The target is a DUF4398 domain-containing protein from Pseudomonadota, and the sequence shown may be one domain of it.

Target sequence: MPTLLLVMSFSVAACDGGLKSPSDVFLIPKDQIEAITKQANFGDVDAVKRLIAHYEASPENDAIAEEWRAKARALGDAQELYYFAKRQFTGAIIETESAKKREMLMGALKAAEQSLSSREDASTKQLIEEITRSLNNI

Starting binder sequence: QARKHPVNMAEDSVERLFKLAMEQAKKNGDGFVEKGQFLKLFEEVMKDEKGLTPAEREQAFMDAFVDFPTIMKKLNQ

Predicted complex (target, then binder):
Amino acid sequence: MPTLLLVMSFSVAACDGGLKSPSDVFLIPKDQIEAITKQANFGDVDAVKRLIAHYEASPENDAIAEEWRAKARALGDAQELYYFAKRQFTGAIIETESAKKREMLMGALKAAEQSLSSREDASTKQLIEEITRSLNNI
Amino acid sequence: QARKHPVNMAEDSVERLFKLAMEQAKKNGDGFVEKGQFLKLFEEVMKDEKGLTPAEREQAFMDAFVDFPTIMKKLNQ
């Protein structure tokens, strides 16, 4: 199930007595984290994506979240490849050094093409066009 | 920057979302916005949007959330 679908259901049924912050809806209960981490280490992509949502919910955990995002990309997850490409593209747009900008755009392109190869997606096609246009204008 | 917003959001909605998120980061004191806080702001900005499927809405949220740290850095320059 999509993460936002679960979150939207929670928003309708939310109780204020058990939540510490709005981000709690993304968290894995503490007593389940070890088991889900073992599943993710064995290549269960859904477990990896659950850990990504858990850690990226708080900015202090972004380094750990990035480790799990990289695992998802290595497993070929189209969604995480797309978001990596988008991060690299947006970073490249503000990058002022041409050599680094080109490197970021090439990395974005590779990830976007990998994403498209496993999932046909209009947003990914549009991102590839934007990346290609930016490369041609360096 | 000459790109159209690919996130299925109106341009004024994107601007409003990022402005509200920057205000929230200031209130937080550390310059960051948690994913749940960003989601609440997104839902407020998009409350009248009726033309997106649930999948498109999720994509719009994540596109904006993924971009926000970089946009915030640019706007603070």

All structures here are predictions, and every effect on binding is computed from their interfaces rather than measured.

What happens when the starting binder takes K35R in helix 2 and D67N in helix 3? Computed binding goes down sharply. Binder K35 had lain against target F26, E56 and A57, forming a salt bridge with E56 and a backbone-to-backbone hydrogen bond with A57. Binder D67 had a salt bridge with target K86 and a hydrogen bond to T90. Arginine keeps the positive charge in a bulkier group, while asparagine gives up the negative one. The variant cannot be placed reliably, and either mutation could be responsible. The starting design remains the incumbent.

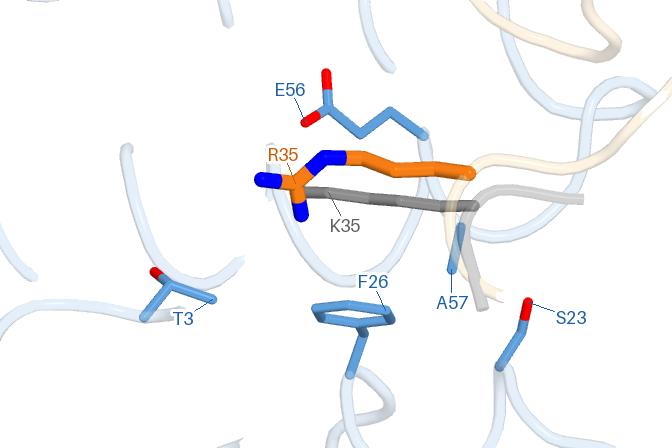
K35R overlaid on the earlier pose near target S23, F26, E56 and A57, with the old side chain gray, the new one orange and target residues blue. Only one of the repeated predictions is pictured each time, with dashes for its possible hydrogen bonds; the description keeps to bonds found in a majority of the models.

How do F61I and M62E, neighbors in helix 3, fare? The calculation strongly disfavors them. Binder M62 had rested against target Y83, whereas F61 had no consistent partner on the target. A flexible, nonpolar methionine suits an aromatic ring, and glutamate may be costly to bury there. The smaller isoleucine could also disturb the binder's own packing. No trustworthy complex emerges to separate these possibilities, and both mutations are dropped.

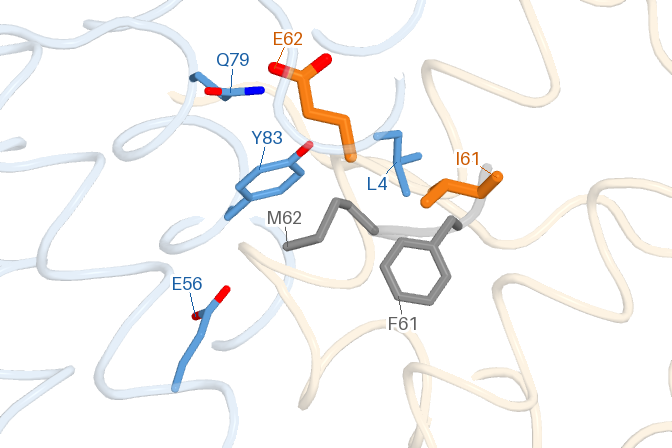
F61I and M62E overlaid on the earlier pose, with target L4, E56, Q79 and Y83.

What comes of K40A in helix 2 together with D67S in helix 3? Computed binding goes up. Binder K40 had touched target P22, a contact that alanine loses. Serine at 67 only grazes target K86 and T90, giving up the salt bridge. The binder settles into a different position, however, and its V7 gains a backbone hydrogen bond to target S123. The gain may come from this repositioning, since the local losses do not explain it. This variant becomes the incumbent, with both mutations carried forward.

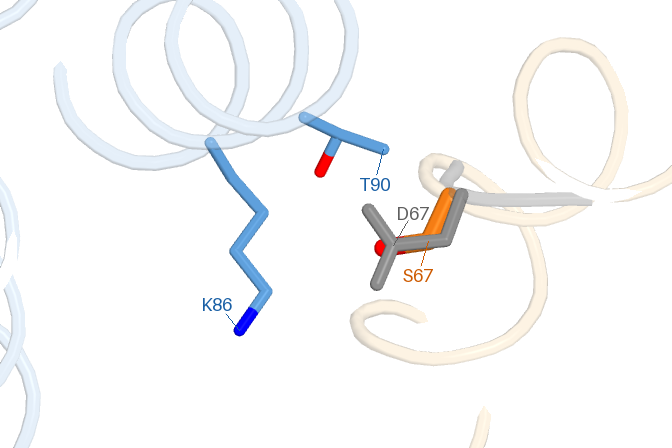
D67S beside target K86 and T90.

How does the new incumbent respond to E34I, in the loop before helix 2, and S67Q? This pair is heavily disfavored by the calculation. In the incumbent's pose, binder E34 hydrogen-bonds to target S21, something an isoleucine side chain cannot do. Glutamine puts a longer group where binder S67 had only skimmed target K86 and T90. A nonpolar residue in a polar setting and crowding at 67 are both possible causes, but the prediction gives no dependable arrangement in which to check. Neither mutation is kept.

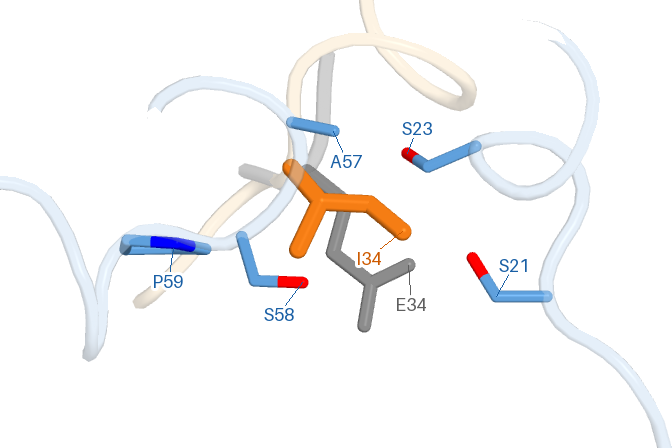
E34I overlaid on the earlier pose, with target S21, S23, A57, S58 and P59.

What is the effect of R3Y, near the binder's N-terminus, combined with E34Q? Computed binding drops a long way. Binder R3 had a salt bridge with target D121 and a backbone hydrogen bond with A122, while tyrosine makes no lasting contact. Binder Q34 leans on target P59 instead of bonding to S21. The pose moves, pulling binder P6 off target A122 and Q126 and breaking the bond between binder V7 and target S123. This release of the N-terminal loop may contribute, though neither mutation is tested alone. The incumbent stands.

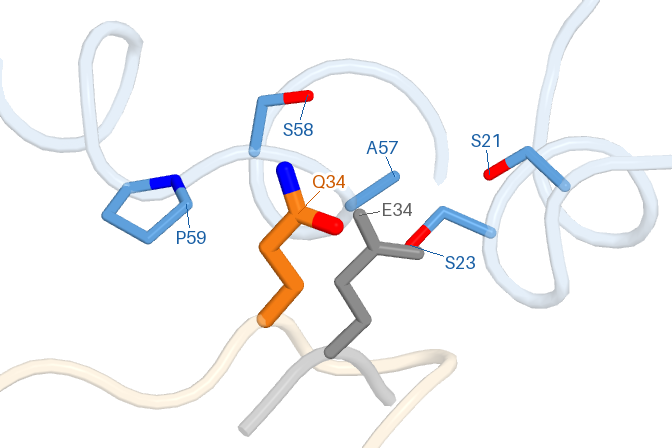
E34Q among target S21, S23, A57, S58 and P59.

Where do A2L in the N-terminal loop and K74P late in helix 3 lead? They lead to a large fall in computed binding. Binder A2 had sat against target E120, and K74 against target I94. Leucine brings extra nonpolar bulk next to an acidic residue. Proline removes the long lysine side chain and lacks the backbone NH needed for helical hydrogen bonding, so it may distort the helix end. The variant's placement is too uncertain to confirm either idea, and it is set aside.

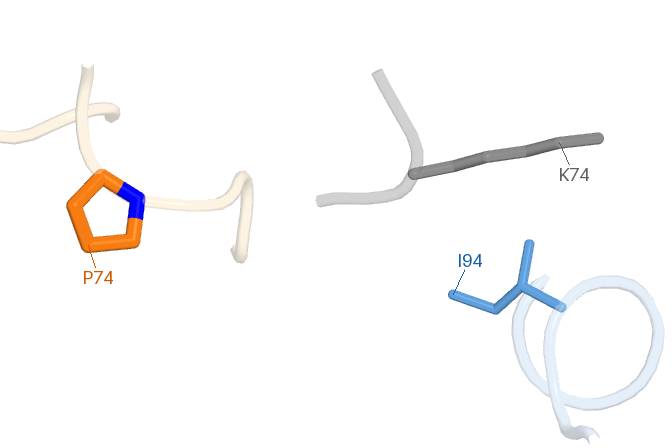
K74P overlaid on the earlier pose beside target I94.

What does the calculation make of K4A in the N-terminal loop with K35I? It disfavors the pair by a wide margin. Binder K4 had only brushed target A122. Binder K35 had held its salt bridge with target E56, its contacts with F26 and A57, and backbone hydrogen bonds to S23 and A57. Isoleucine is shorter, branched and uncharged, so it cannot replace the salt bridge. That makes position 35 the likelier cause, although no clear binding mode is predicted. The incumbent is unchanged.

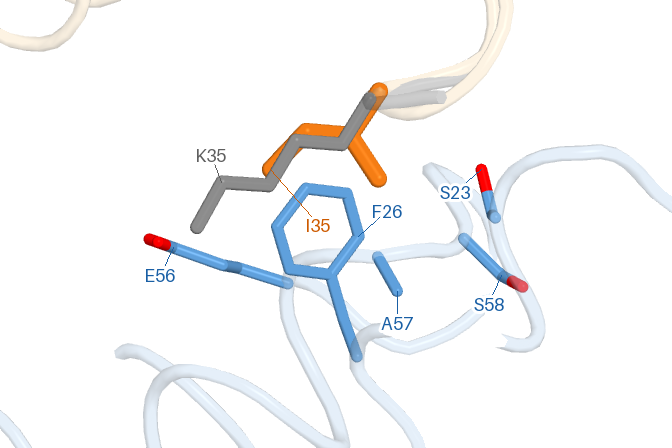
K35I overlaid on the earlier pose, with target S23, F26, E56, A57 and S58.

How do D63P and V66W, about a turn apart in helix 3, turn out? Computed binding goes down steeply. Binder D63 had hydrogen-bonded to target Y82 and lain against Y82 and K86, while binder V66 had nestled among target Y83, K86 and R87. Proline removes the hydrogen-bonding side chain and can kink a helix, and tryptophan may be too large for the space valine fills. Either could explain why the model finds no convincing fit. Both are discarded.

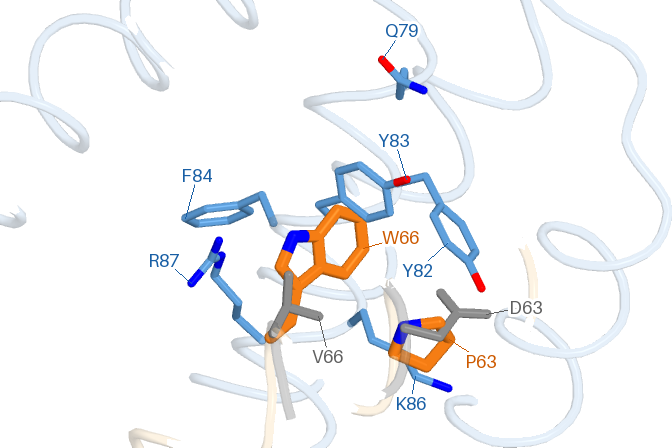
D63P and V66W overlaid on the earlier pose, with target Y82, Y83, K86 and R87.

What if K35R is paired with V66A? The variant is strongly disfavored, and its position on the target is unresolved. Alanine would reach less of target Y83, K86 and R87 than binder V66 does. Arginine could in principle still pair with target E56, but its broad tip may fit poorly beside F26 and A57. K35R has now lost with two different partners, which suggests, without proving, that positive charge alone is not enough at 35. The incumbent stays.

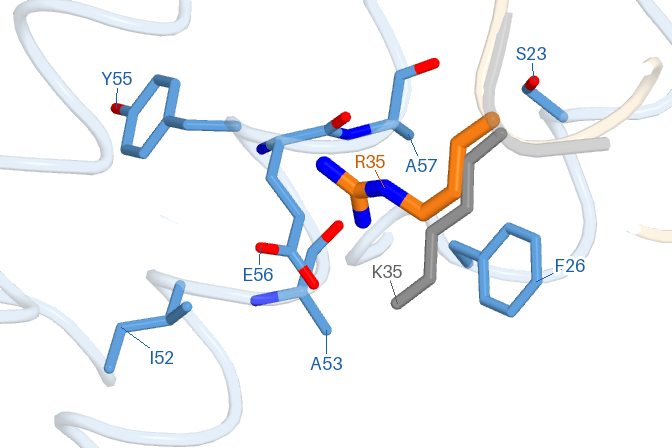
K35R overlaid on the earlier pose, with target S23, F26, E56 and A57.

What follows from V66R and S67Y, side by side in helix 3? A large loss of computed binding follows. Binder V66 had fitted against target Y83, K86 and R87, with S67 just within reach of K86 and T90. Arginine would bring a positive charge up to two positive target residues, and tyrosine adds a big ring next door. Repulsion and crowding are reasonable inferences, though no reliable complex shows them. Neither mutation goes forward.

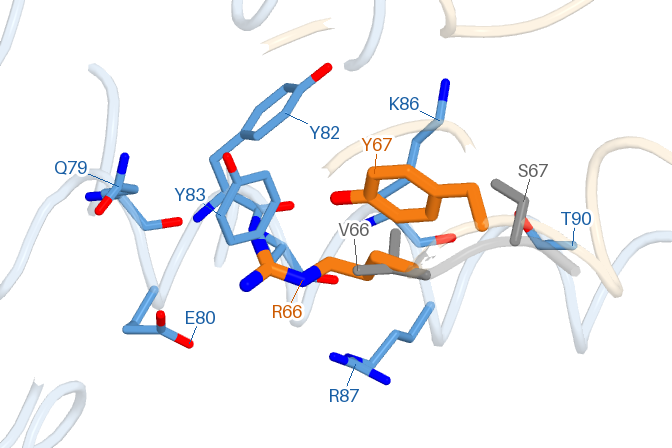
V66R and S67Y overlaid on the earlier pose, with target Y83, K86, R87 and T90.

How does helix 2 take K35M and E43G? Computed binding is much lower. Methionine resembles the long stem of binder K35 and might still lie against target F26 and A57, but it has no charge for E56. Binder E43 had no persistent target contact, yet glycine tends to loosen a helix. With the docking left uncertain, the lost salt bridge cannot be separated from a possibly less stable helix. The incumbent is retained.

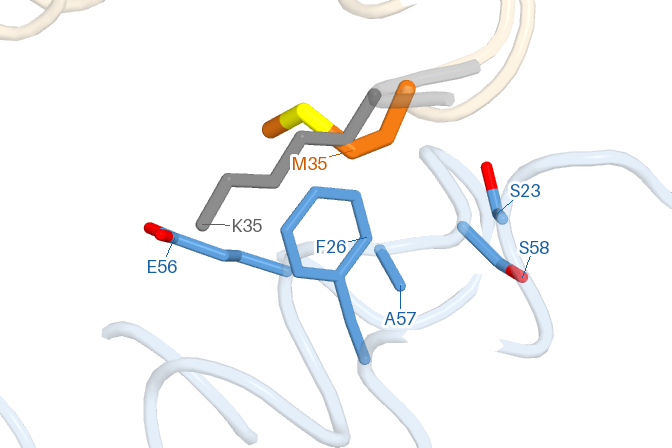
K35M overlaid on the earlier pose, with target S23, F26, E56, A57 and S58.

What is the result of V66A and T70Y on the same face of helix 3? The calculation comes down heavily against them and yields no settled pose. Binder V66 had met target Y83, K86 and R87, and binder T70 had met target T90 and I94. Shrinking one side chain while enlarging the next may spoil the match between the helices. Smaller, larger and charged replacements for V66 have all lost, though always alongside another mutation. This pair is dropped too.

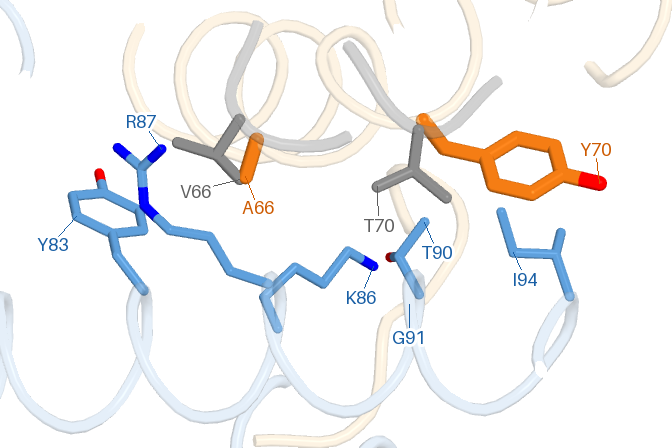
V66A and T70Y overlaid on the earlier pose, with target Y83, K86, R87, T90 and I94.

How do the loop mutations R3N and E34K compare with the incumbent? They are favored by the calculation. Binder N3 gives up the bonds that R3 made to target D121 and A122, so those are evidently dispensable. Binder K34 trades the hydrogen bond to target S21 for glancing contacts with S23, A57, S58, P59 and E60. A positive charge may suit the neighborhood of target E60 better than a negative or neutral residue, but no salt bridge appears and neither mutation is isolated. Both join K40A and D67S in the new incumbent.

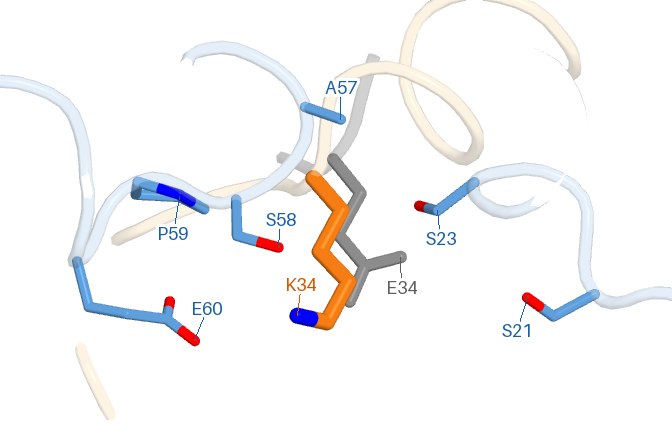
E34K among target S21, S23, A57, S58, P59 and E60.

What do S67D and P69S do in helix 3? They raise computed binding. In the incumbent, binder S67 now hydrogen-bonds to target T90. Aspartate, the original residue, keeps that bond and restores the salt bridge with target K86. Position 69 has no regular target contact before or after, but removing proline may relax the helix. Binder T70 exchanges target I94 for R87, binder K73 gains a salt bridge with target D62, and binder K74 reaches target G91. The credit cannot be divided, and both mutations enter the incumbent.

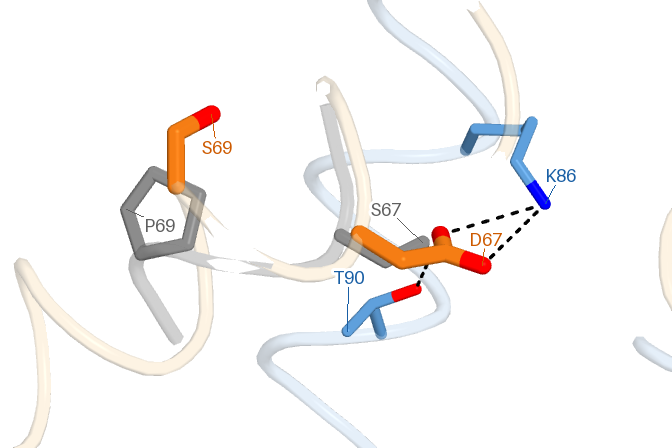
S67D beside target K86 and T90.

How does this incumbent handle K35E and M62V? Computed binding goes down greatly, and the variant has no credible placement. Glutamate reverses the charge of binder K35, so attraction to target E56 would be expected to become repulsion. Valine is shorter than binder M62 and may fail to reach target Y83. Both changes could contribute, and neither is adopted.

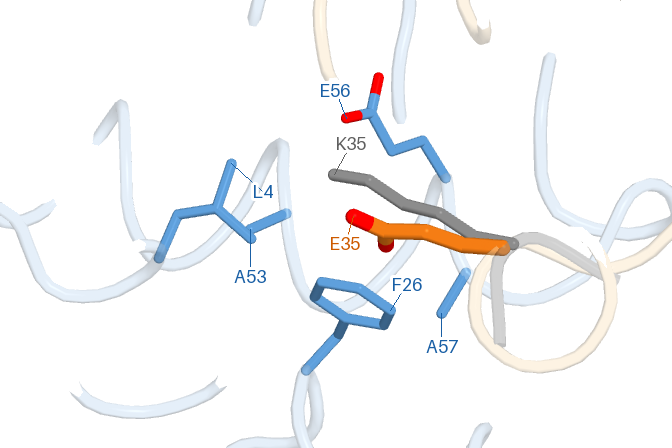
K35E overlaid on the earlier pose, with target L4, F26, A53, E56 and A57.

What happens with K35L and M62S at the same two positions? These are strongly disfavored by the calculation. Binder L35 keeps none of lysine's contacts with target F26, E56 and A57. Binder S62 still touches target Y83 and even hydrogen-bonds to it, but the binder shifts. Its Q59 loses a hydrogen bond to target S123, its D63 stops resting on target Y82, and its F65 leaves target E56. The new bond apparently cannot offset these wider losses, and the incumbent holds.

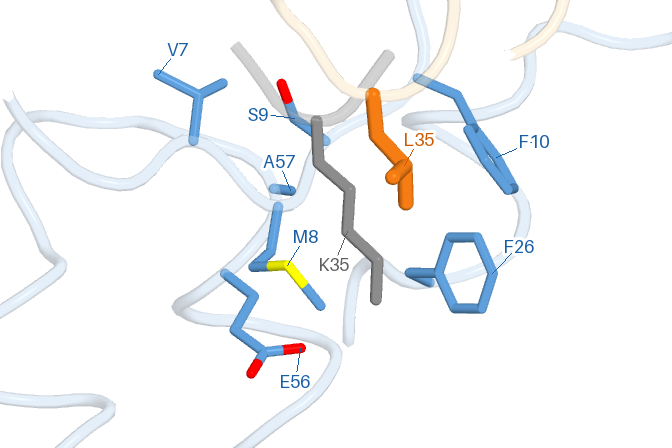
K35L with target V7, M8, F26, E56 and A57.

What is the outcome of M62L and I71K in helix 3? Computed binding falls substantially. Binder L62 stays against target Y83, as methionine did, but K71 loses the contact that binder I71 made with target T90. The pose changes, separating binder F65 from target E56 and binder K74 from target G91. Replacing a nonpolar contact with a charged side chain may be the larger problem, although leucine's different shape could also matter. Neither mutation is kept.

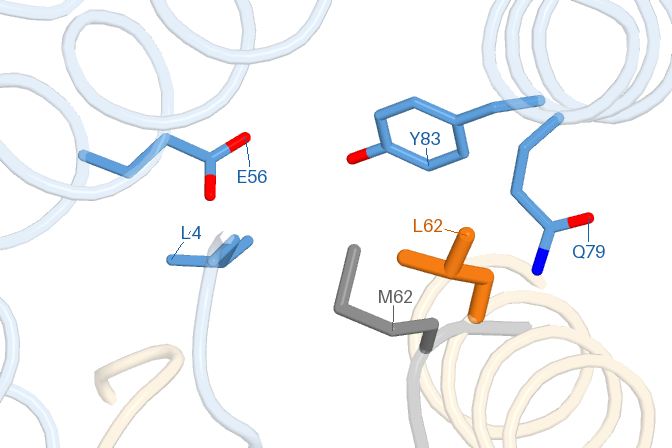
M62L with target L4, E56, Q79 and Y83.

The best design overall is the incumbent produced by the S67D and P69S trial. It differs from the start by R3N, E34K, K40A and P69S, with position 67 back to aspartate. Its computed binding is far better than the starting design's, and its interface is predicted with confidence.

Final binder sequence: QANKHPVNMAEDSVERLFKLAMEQAKKNGDGFVKKGQFLALFEEVMKDEKGLTPAEREQAFMDAFVDFSTIMKKLNQ

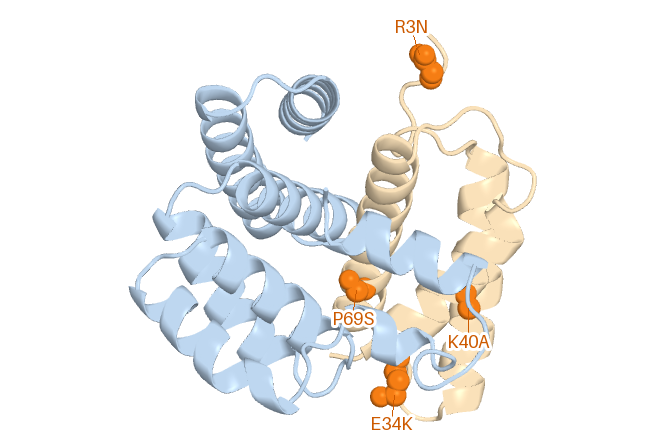
The whole final complex, with the target pale blue, the binder pale orange and side chains that differ from the start shown as orange spheres.

Because every trial changes two residues, preferences at single positions are inferences. The predictions favor lysine at binder position 35, with its stem against target F26 and A57 and its charge paired with E56. Every variant replacing it loses, even with arginine. Lysine at 34, asparagine at 3 and alanine at 40 also belong to favored combinations. Nonpolar binder residues supply further contacts in the final model: F32 with target P59, and L39 and F61 with target M8 and F26.

Along binder helix 3, the predictions favor methionine at 62 against target Y83 and a compact valine at 66 among target Y83, K86 and R87. Aspartates at 63 and 67 flank target K86 and hydrogen-bond to target Y82 and T90, respectively, though serine is workable at 67. Binder T70 and I71 cover target T90, and binder K73 and K74 pair with target D62 and E95. The combinations to avoid, on these calculations, are those that replace binder K35, M62 or V66, put large side chains at 67 or 70, place lysine at 71, or introduce proline or glycine into the binder's contacting helices.